User: A tyrosine ends the chain of my target, a DUF960 domain-containing protein from Ruminococcus, just after a pair of glutamates. What does a nanobody need to fit the site around it?

The target sequence is MGYRFDGNKYITSGIEAEIPLAIQIMMFESLALMERKAGELDRLQVFRLTTTEKDGTFLLNIRHEQEIPEASMDFFMPVDAAINTKVYIIDDVDHVTMLLAEEY

The starting nanobody is EVQLVESGGGLVQPGGSLRLSCAASGFPLRLHFMSWVRQAPGKGLEWIGRIKVMGRTDYNPSLQSLVTISRDNSKNTLYLQMNSLRAEDTATYYCARGLGRDPFAMDYWGQGTTVTVSS

Structure prediction before any mutation:
């Protein structure tokens, strides 16, 4: 029995300040992909954002992972500035919250 | 409009306990760091502690055995429980809303509630 992530979606002040809207949207949309990949969603969804620089450009890796059932997947996209942080999406039944790990 | 309104202050005997409330309006309290800060007469501001988005708390080490910060997200209200009060705890107590990721940057403050510890 997995978590449904079907409550209203919220972001914290840290997410609003630090994570571009396009990336926020992609992380929320990645929940459906994780559900198809893993069969069910864990309450805590983890996104590890790391940026590498090659030839003057920044490439963001977003590693979406969950613990139970264990699954992970990676996304890559170009970005204008380095982003290196950890983001959670948590299902609290009546609401879904995206927050920085440092805000937990 | 963001508002923070503290209440629960008053006169209390040494050794007593008191719970302060901070009613927040205009924003969901749970999505921000929320802090308690106090100012004793003639002194500077002293940070007491904060509650983070998932409910974990950080405290000023000098006060952590005397205070507990909690909240009720359904009432959009922050609380400060103070125990074993002494005369040096006489102060105006403020709640404040965190600004972004910086745990000590605060953009909105209440008007404060005054606690007097006296026999």
């Amino acid at each position: 029995m997995g978590y449904r992530f079907d409550g209203n979606k919220y972001i914290t002040s840290g997410i609003e300040a630090e994570i571009p809207l396009a990336i926020q949207i992609m992380m929320f949309e990645s929940l459906a992909l994780m559900e198809r990949k893993a069969g069910e969603l864990d309450r805590l969804q983890v996104f590890r954002l790391t940026t590498t620089e090659k030839d003057g450009t920044f490439l963001l890796n977003i590693r979406h992972e969950q613990e139970i059932p264990e699954a992970s997947m990676d996304f890559f996209m170009p970005v204008d500035a380095a982003i290196n942080t950890k983001v959670y999406i948590i299902d609290d039944v009546d609401h879904v919250t995206m927050l920085l790990a440092e805000e937990y | 409009e963001v508002q923070l309104v503290e209440s629960g202050g008053g006169l209390v005997q040494p050794g007593g306990s008191l719970r302060l409330s901070c009613a927040a309006s205009g924003f969901p309290l749970r999505l921000h760091f929320m802090s308690w800060v106090r100012q004793a007469p003639g002194k500077g501001l002293e940070w007491i502690g904060r509650i983070k988005v998932m409910g974990r708390t950080d405290y000023n080490p000098s006060l952590q055995s005397l205070v507990t910060i909690s909240r009720d997200n359904s009432k959009n209200t922050l609380y400060l429980q103070m125990n074993s009060l002494r005369a040096e705890d006489t102060a105006t107590y403020y709640c404040a809303r965190g600004l972004g990721r910086d745990p000590f940057a605060m953009d909105y403050w209440g008007q404060g509630t005054t606690v007097t510890v006296s026999s």

Expert: That tyrosine, Y104, belongs to a site mixing greasy side chains, such as I90 and L99, with the acidic E18, E102 and E103. Every structure and binding outcome here is a computed prediction, not a measurement. Numbering runs sequentially along each chain, with no antibody scheme, and each mutant is compared with the parent sequence, the best design so far.

User: The binder's R101, in CDR3, forms salt bridges with target E18 and E102, lies against L100 and hydrogen-bonds to T85. What would you anticipate from R101V?

Expert: A decline in predicted binding. The mutant has no reliable placement on the target, probably because short, neutral valine cannot pair with the glutamates.

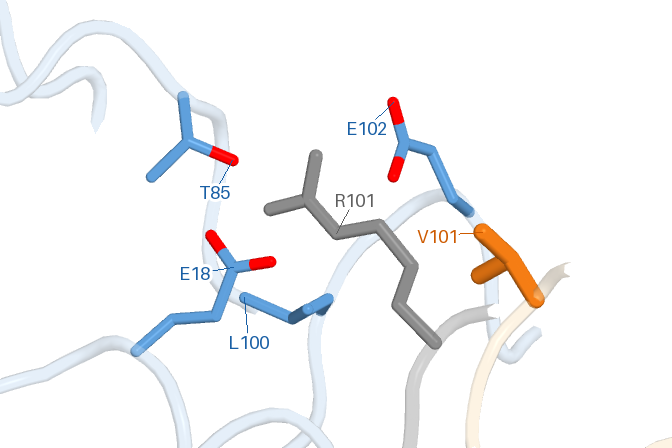
R101V is overlaid on the parent's pose, with the old side chain gray, the new one orange, and target E18, T85, L100 and E102 blue. These views use one predicted model apiece and draw its polar contacts as dashes; the text follows the consensus of the predictions, so the two can differ.

User: In the binder's CDR2, M54 nestles against target I90, L99 and Y104. Is M54H a poorer binder than the parent sequence?

Expert: Yes, it is predicted to be poorer, and its contacts are uncertain. A rigid, polar ring likely suits this greasy patch less than flexible methionine does.

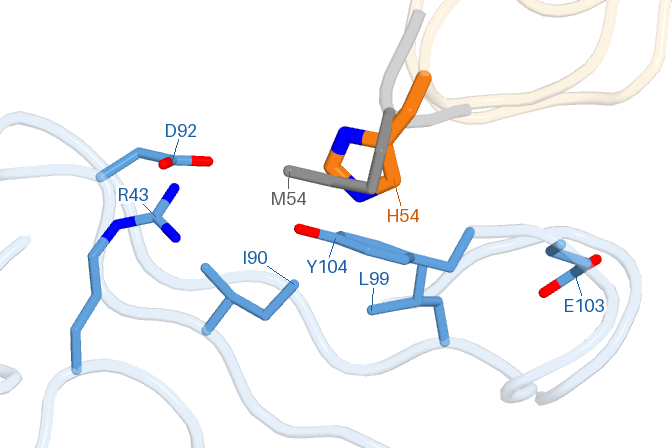
M54H is shown with target I90, L99 and Y104.

User: Would I regret ordering R101Y, which replaces the arginine bridging to target E18 and E102?

Expert: Probably; modelled binding gets worse, and no dependable complex emerges. Tyrosine can donate a hydrogen bond, but that seems a poor substitute for a positive charge.

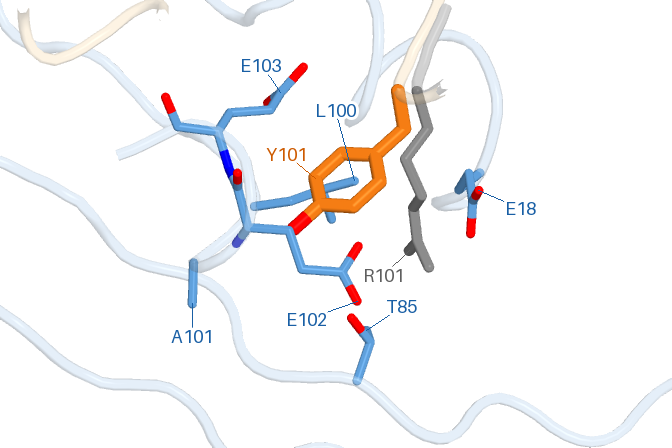
R101Y is overlaid on the parent's pose near target E18, L100 and E102.

User: That arginine also rests on target L100. Should R101W go into the affinity-maturation round?

Expert: No; it is expected to undermine binding. Its position on the target is unresolved. Tryptophan offers plenty of surface for a leucine, but presumably leaves the glutamates without a charged partner.

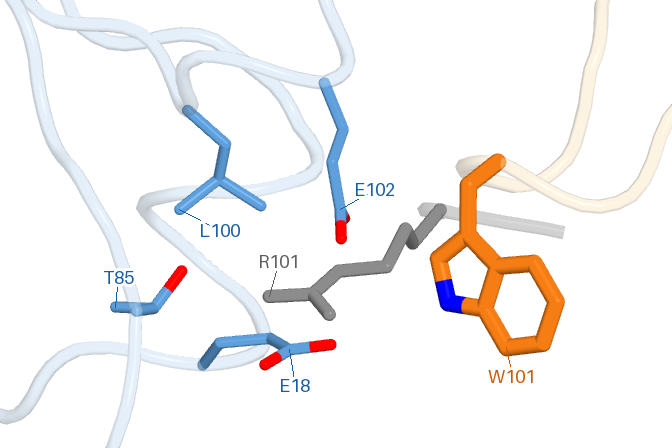
R101W is laid onto the parent's pose beside target E18, L100 and E102.

User: M54A trims the side chain touching target I90, L99 and Y104. Would you keep it or drop it?

Expert: Drop it; predicted binding suffers. There is no trustworthy arrangement to inspect, but alanine's methyl group is probably too small to cover that patch.

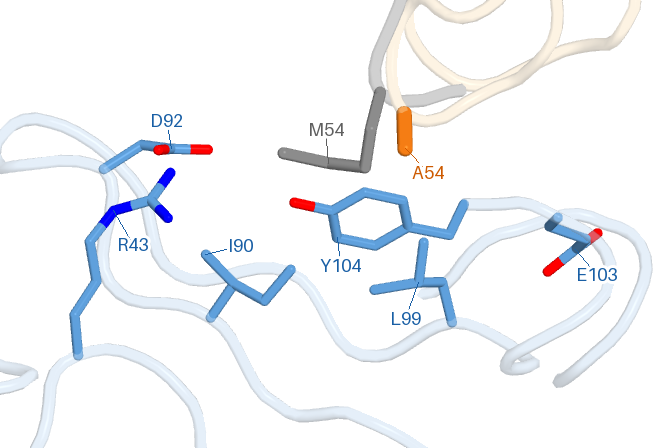
M54A is superimposed on the parent's pose with target I90, L99 and Y104.

User: The binder's V53, in CDR2, contacts target T12, L99 and E103, and its backbone hydrogen-bonds to that of E103. What do you expect from V53Y?

Expert: Weaker computed binding, with no clear docking position. Where backbones approach so closely, a bulky ring may push them apart.

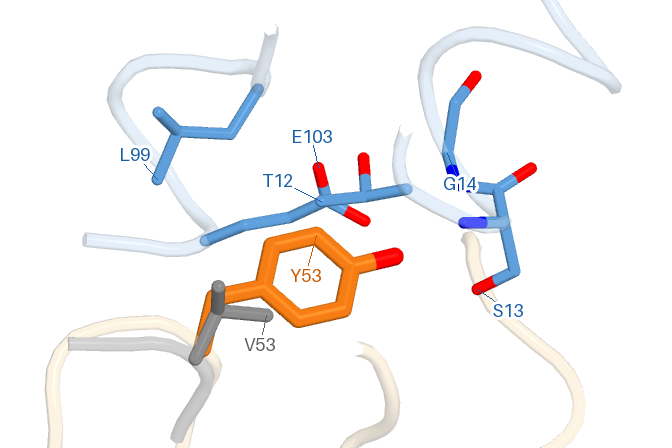
V53Y is overlaid on the parent's pose among target T12, L99 and E103.

User: In CDR1, the binder's L31 leans on target Y10 and T12. Does L31P bind less well than the parent sequence?

Expert: Yes, according to the prediction, which leaves its contacts unsettled. Proline shortens the side chain's reach and constrains the backbone, and either could spoil the fit.

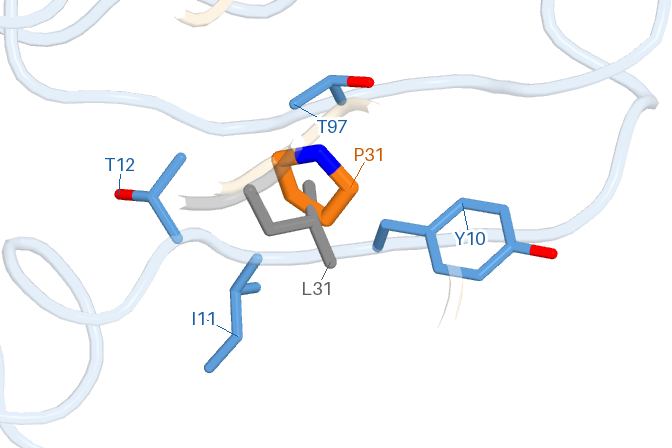
L31P appears beside target Y10 and T12.

User: The binder's K52, in CDR2, only grazes target E102, E103 and Y104. Is K52N an order I'd regret?

Expert: Probably; predicted binding falls, and the mutant cannot be placed with confidence. Such faint contacts don't explain the loss, though lysine's charge may attract the target's acidic end from a distance.

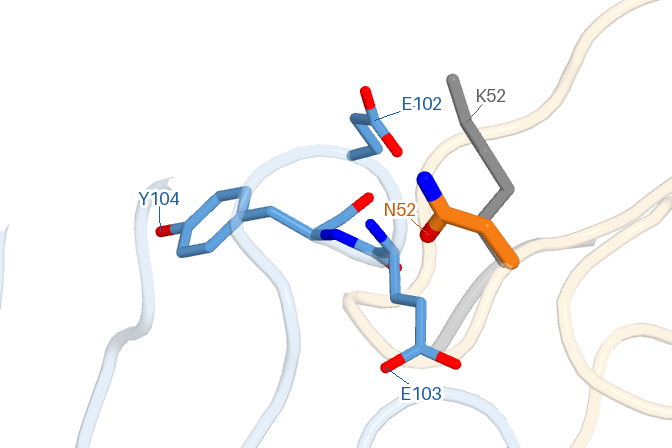
K52N is laid onto the parent's pose near target E102, E103 and Y104.

User: L31Y puts a ring where leucine meets target Y10 and T12. Does it belong in affinity maturation?

Expert: No; it appears to weaken modelled binding. No convincing pose shows the tyrosines stacking, and the larger ring may simply not fit the space that leucine fills.

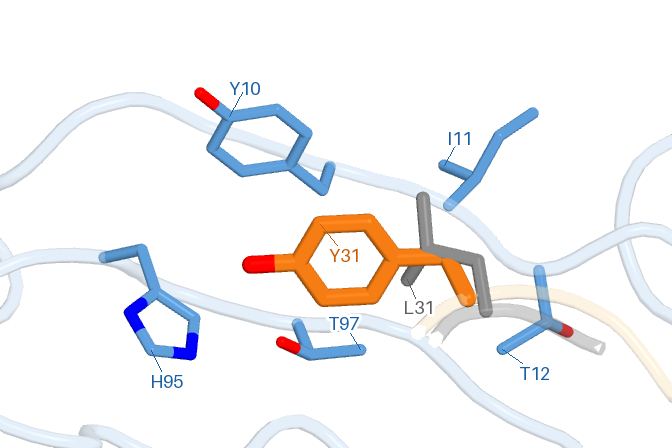
L31Y is drawn with target Y10, T12 and H95.

User: R101H puts histidine in place of the arginine paired with target E18 and E102. Keep or drop?

Expert: Drop it; computed binding suffers, and the geometry is uncertain. Histidine is shorter and mostly uncharged at neutral pH, so it likely cannot sustain those salt bridges.

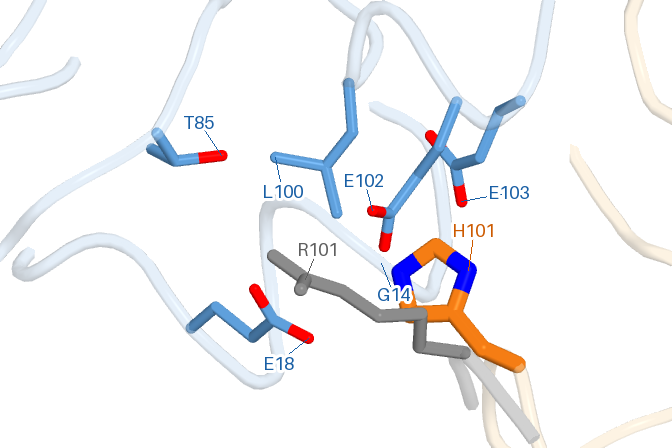
R101H is shown with target E18, T85, L100 and E102.

User: The binder's F33, in CDR1, sits against target E103. What outcome would you anticipate for F33R?

Expert: Essentially no change in predicted binding, so the parent sequence stays. R33 still touches E103, and binder R30 gains a hydrogen bond to target H95. However, binder L31 loses contact with target T12, and R101 loses its salt bridge to target E18. The gains and losses may cancel.

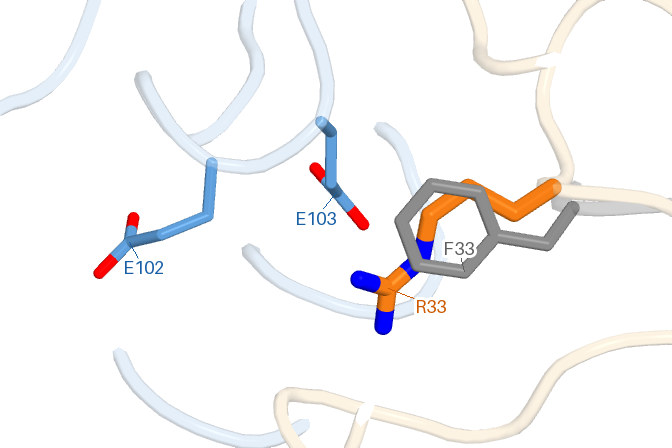
F33R appears next to target E102 and E103.

User: Also in CDR1, R30 lies against target H95 and hydrogen-bonds to T97. Is R30L a poorer binder?

Expert: Yes, poorer in the prediction, with no well-defined complex. Leucine's side chain cannot make that hydrogen bond, which plausibly contributes.

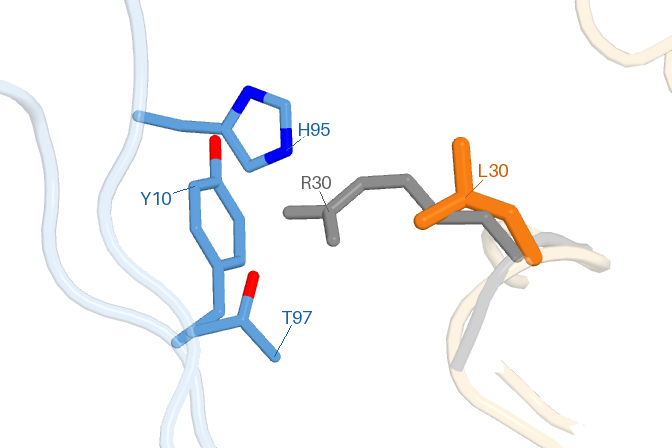
R30L is drawn beside target Y10, H95 and T97.

User: Would I regret L31I, a swap of the leucine on target Y10 and T12 for its isomer?

Expert: Probably; binding is expected to worsen, and the new contacts are unclear. Isoleucine is similarly greasy but branches nearer the backbone. Taken with proline and tyrosine, it suggests that leucine's particular shape matters here.

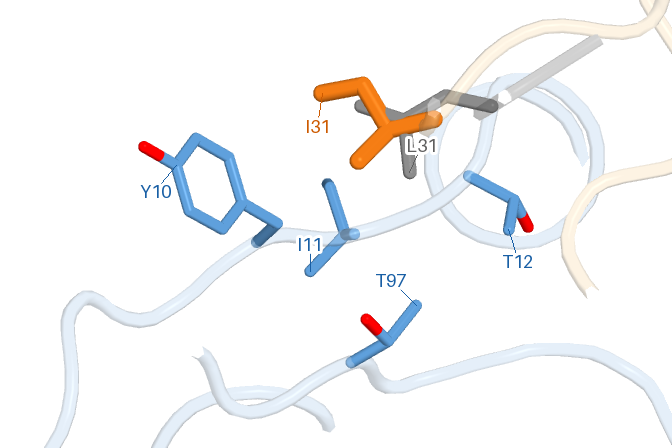
L31I is shown near target Y10 and T12.

User: Should M54K, replacing the methionine against target I90, L99 and Y104, go forward for maturation?

Expert: No; it seems to erode predicted binding and yields no reliable pose. Lysine is long and flexible too, but burying its charge is likely costly. Like histidine and alanine, it points to a need for both reach and nonpolar character.

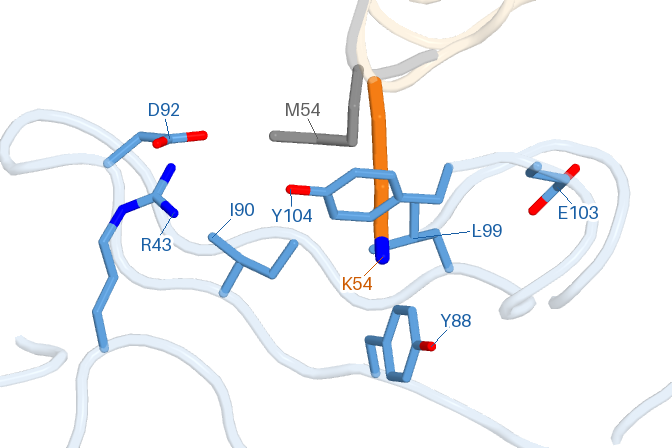
M54K is overlaid on the parent's pose with target I90, D92, L99 and Y104.

User: The binder's L29, in CDR1, makes no consistent contact with the target. Would you keep L29I or drop it?

Expert: Keep it; predicted binding improves, and this mutant becomes the parent sequence. I29 has no lasting target contact either, so contacts don't explain the gain. It might help shape the loop that carries R30 and L31.

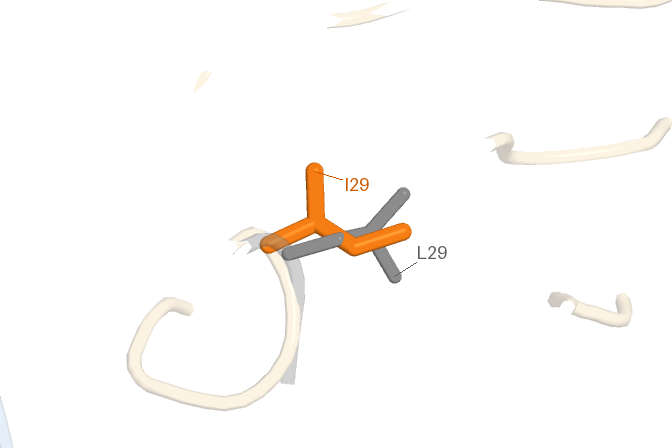
L29I is shown with no target residue close enough to draw.

User: With I29 in place, binder R101 still bridges to target E18 and E102 and touches L100. What would R101V do here?

Expert: It brings a large decline in computed binding, again without a credible placement. The charge pairing appears to remain important in this parent sequence.

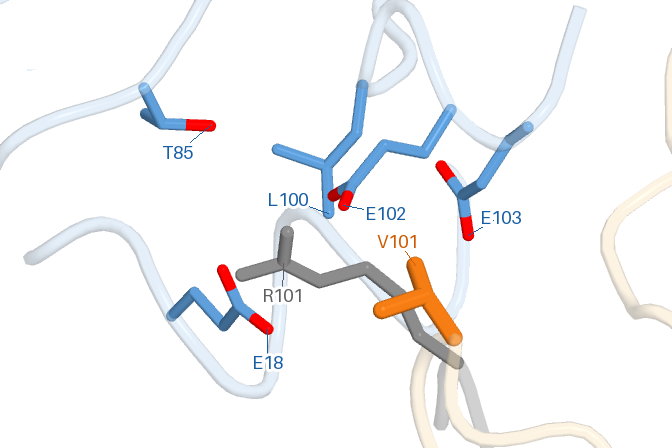
R101V is drawn with target E18, L100 and E102.

User: The binder's R56, in CDR2, rests against target Y104. Is R56G poorer than the parent sequence?

Expert: Yes, it is modelled as a poorer binder, and its pose is in doubt. Glycine removes the side chain that meets the tyrosine and may also loosen the loop.

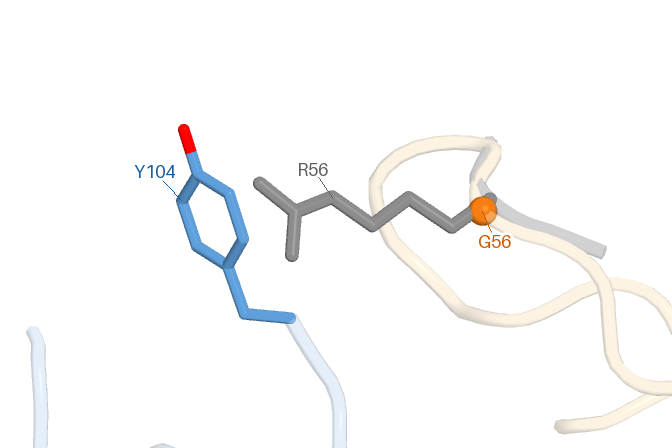
R56G appears beside target Y104.

User: The binder's P28, in CDR1, has no stable contact with the target. Is P28I something I'd regret ordering?

Expert: No, it greatly improves predicted binding and joins the parent sequence. I28 packs against target Y10. Elsewhere, binder M54 gains a backbone-to-backbone hydrogen bond with target Y104, and the backbone of binder G100 gains one to target S13. Greasy contact with the ring, perhaps helped by releasing proline's constraint, may seat the whole nanobody better.

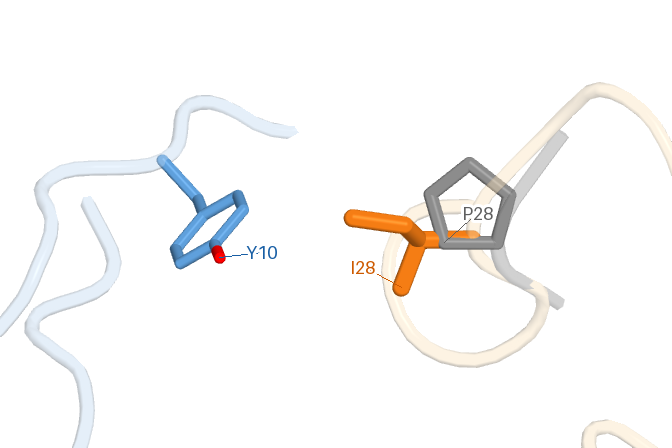
P28I is shown with target Y10.

User: Which design ranks highest overall?

Expert: The one carrying L29I and P28I. Its predicted binding is far better than the start's, though the modelled interface is only moderately confident.

Its sequence is EVQLVESGGGLVQPGGSLRLSCAASGFIIRLHFMSWVRQAPGKGLEWIGRIKVMGRTDYNPSLQSLVTISRDNSKNTLYLQMNSLRAEDTATYYCARGLGRDPFAMDYWGQGTTVTVSS

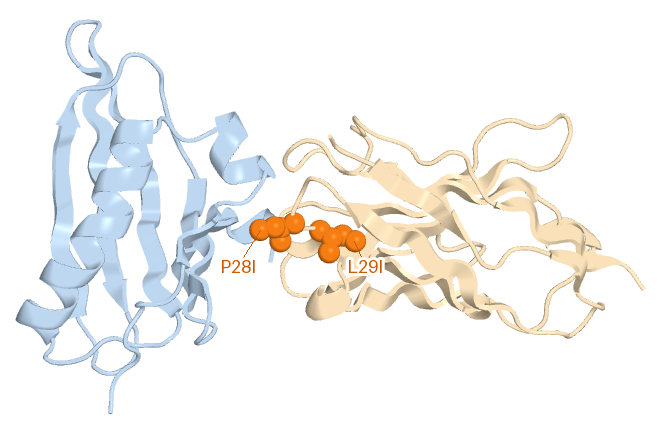
The whole complex shows the target in pale blue and the binder in pale orange, with the changed side chains, I28 and I29, as orange spheres.

User: So what does this target want from a binder?

Expert: The predictions favor a long, positive side chain at binder position 101, where arginine reaches target E18 and E102. In CDR2, they favor compact V53 beside the backbone of target E103, flexible, nonpolar M54 across target I90, L99 and Y104, and R56 against that terminal tyrosine, with K52 retained nearby.

In CDR1, they favor isoleucine at 28 against target Y10, isoleucine at 29 in an apparently indirect role, hydrogen-bonding R30 by target T97, and leucine at 31 on target Y10 and T12. Position 33 accepts phenylalanine or arginine.

They argue against neutral replacements at 101, bulk at 53, small or polar residues at 54, reshaping L31, and shortening the basic side chains at 30, 52 and 56.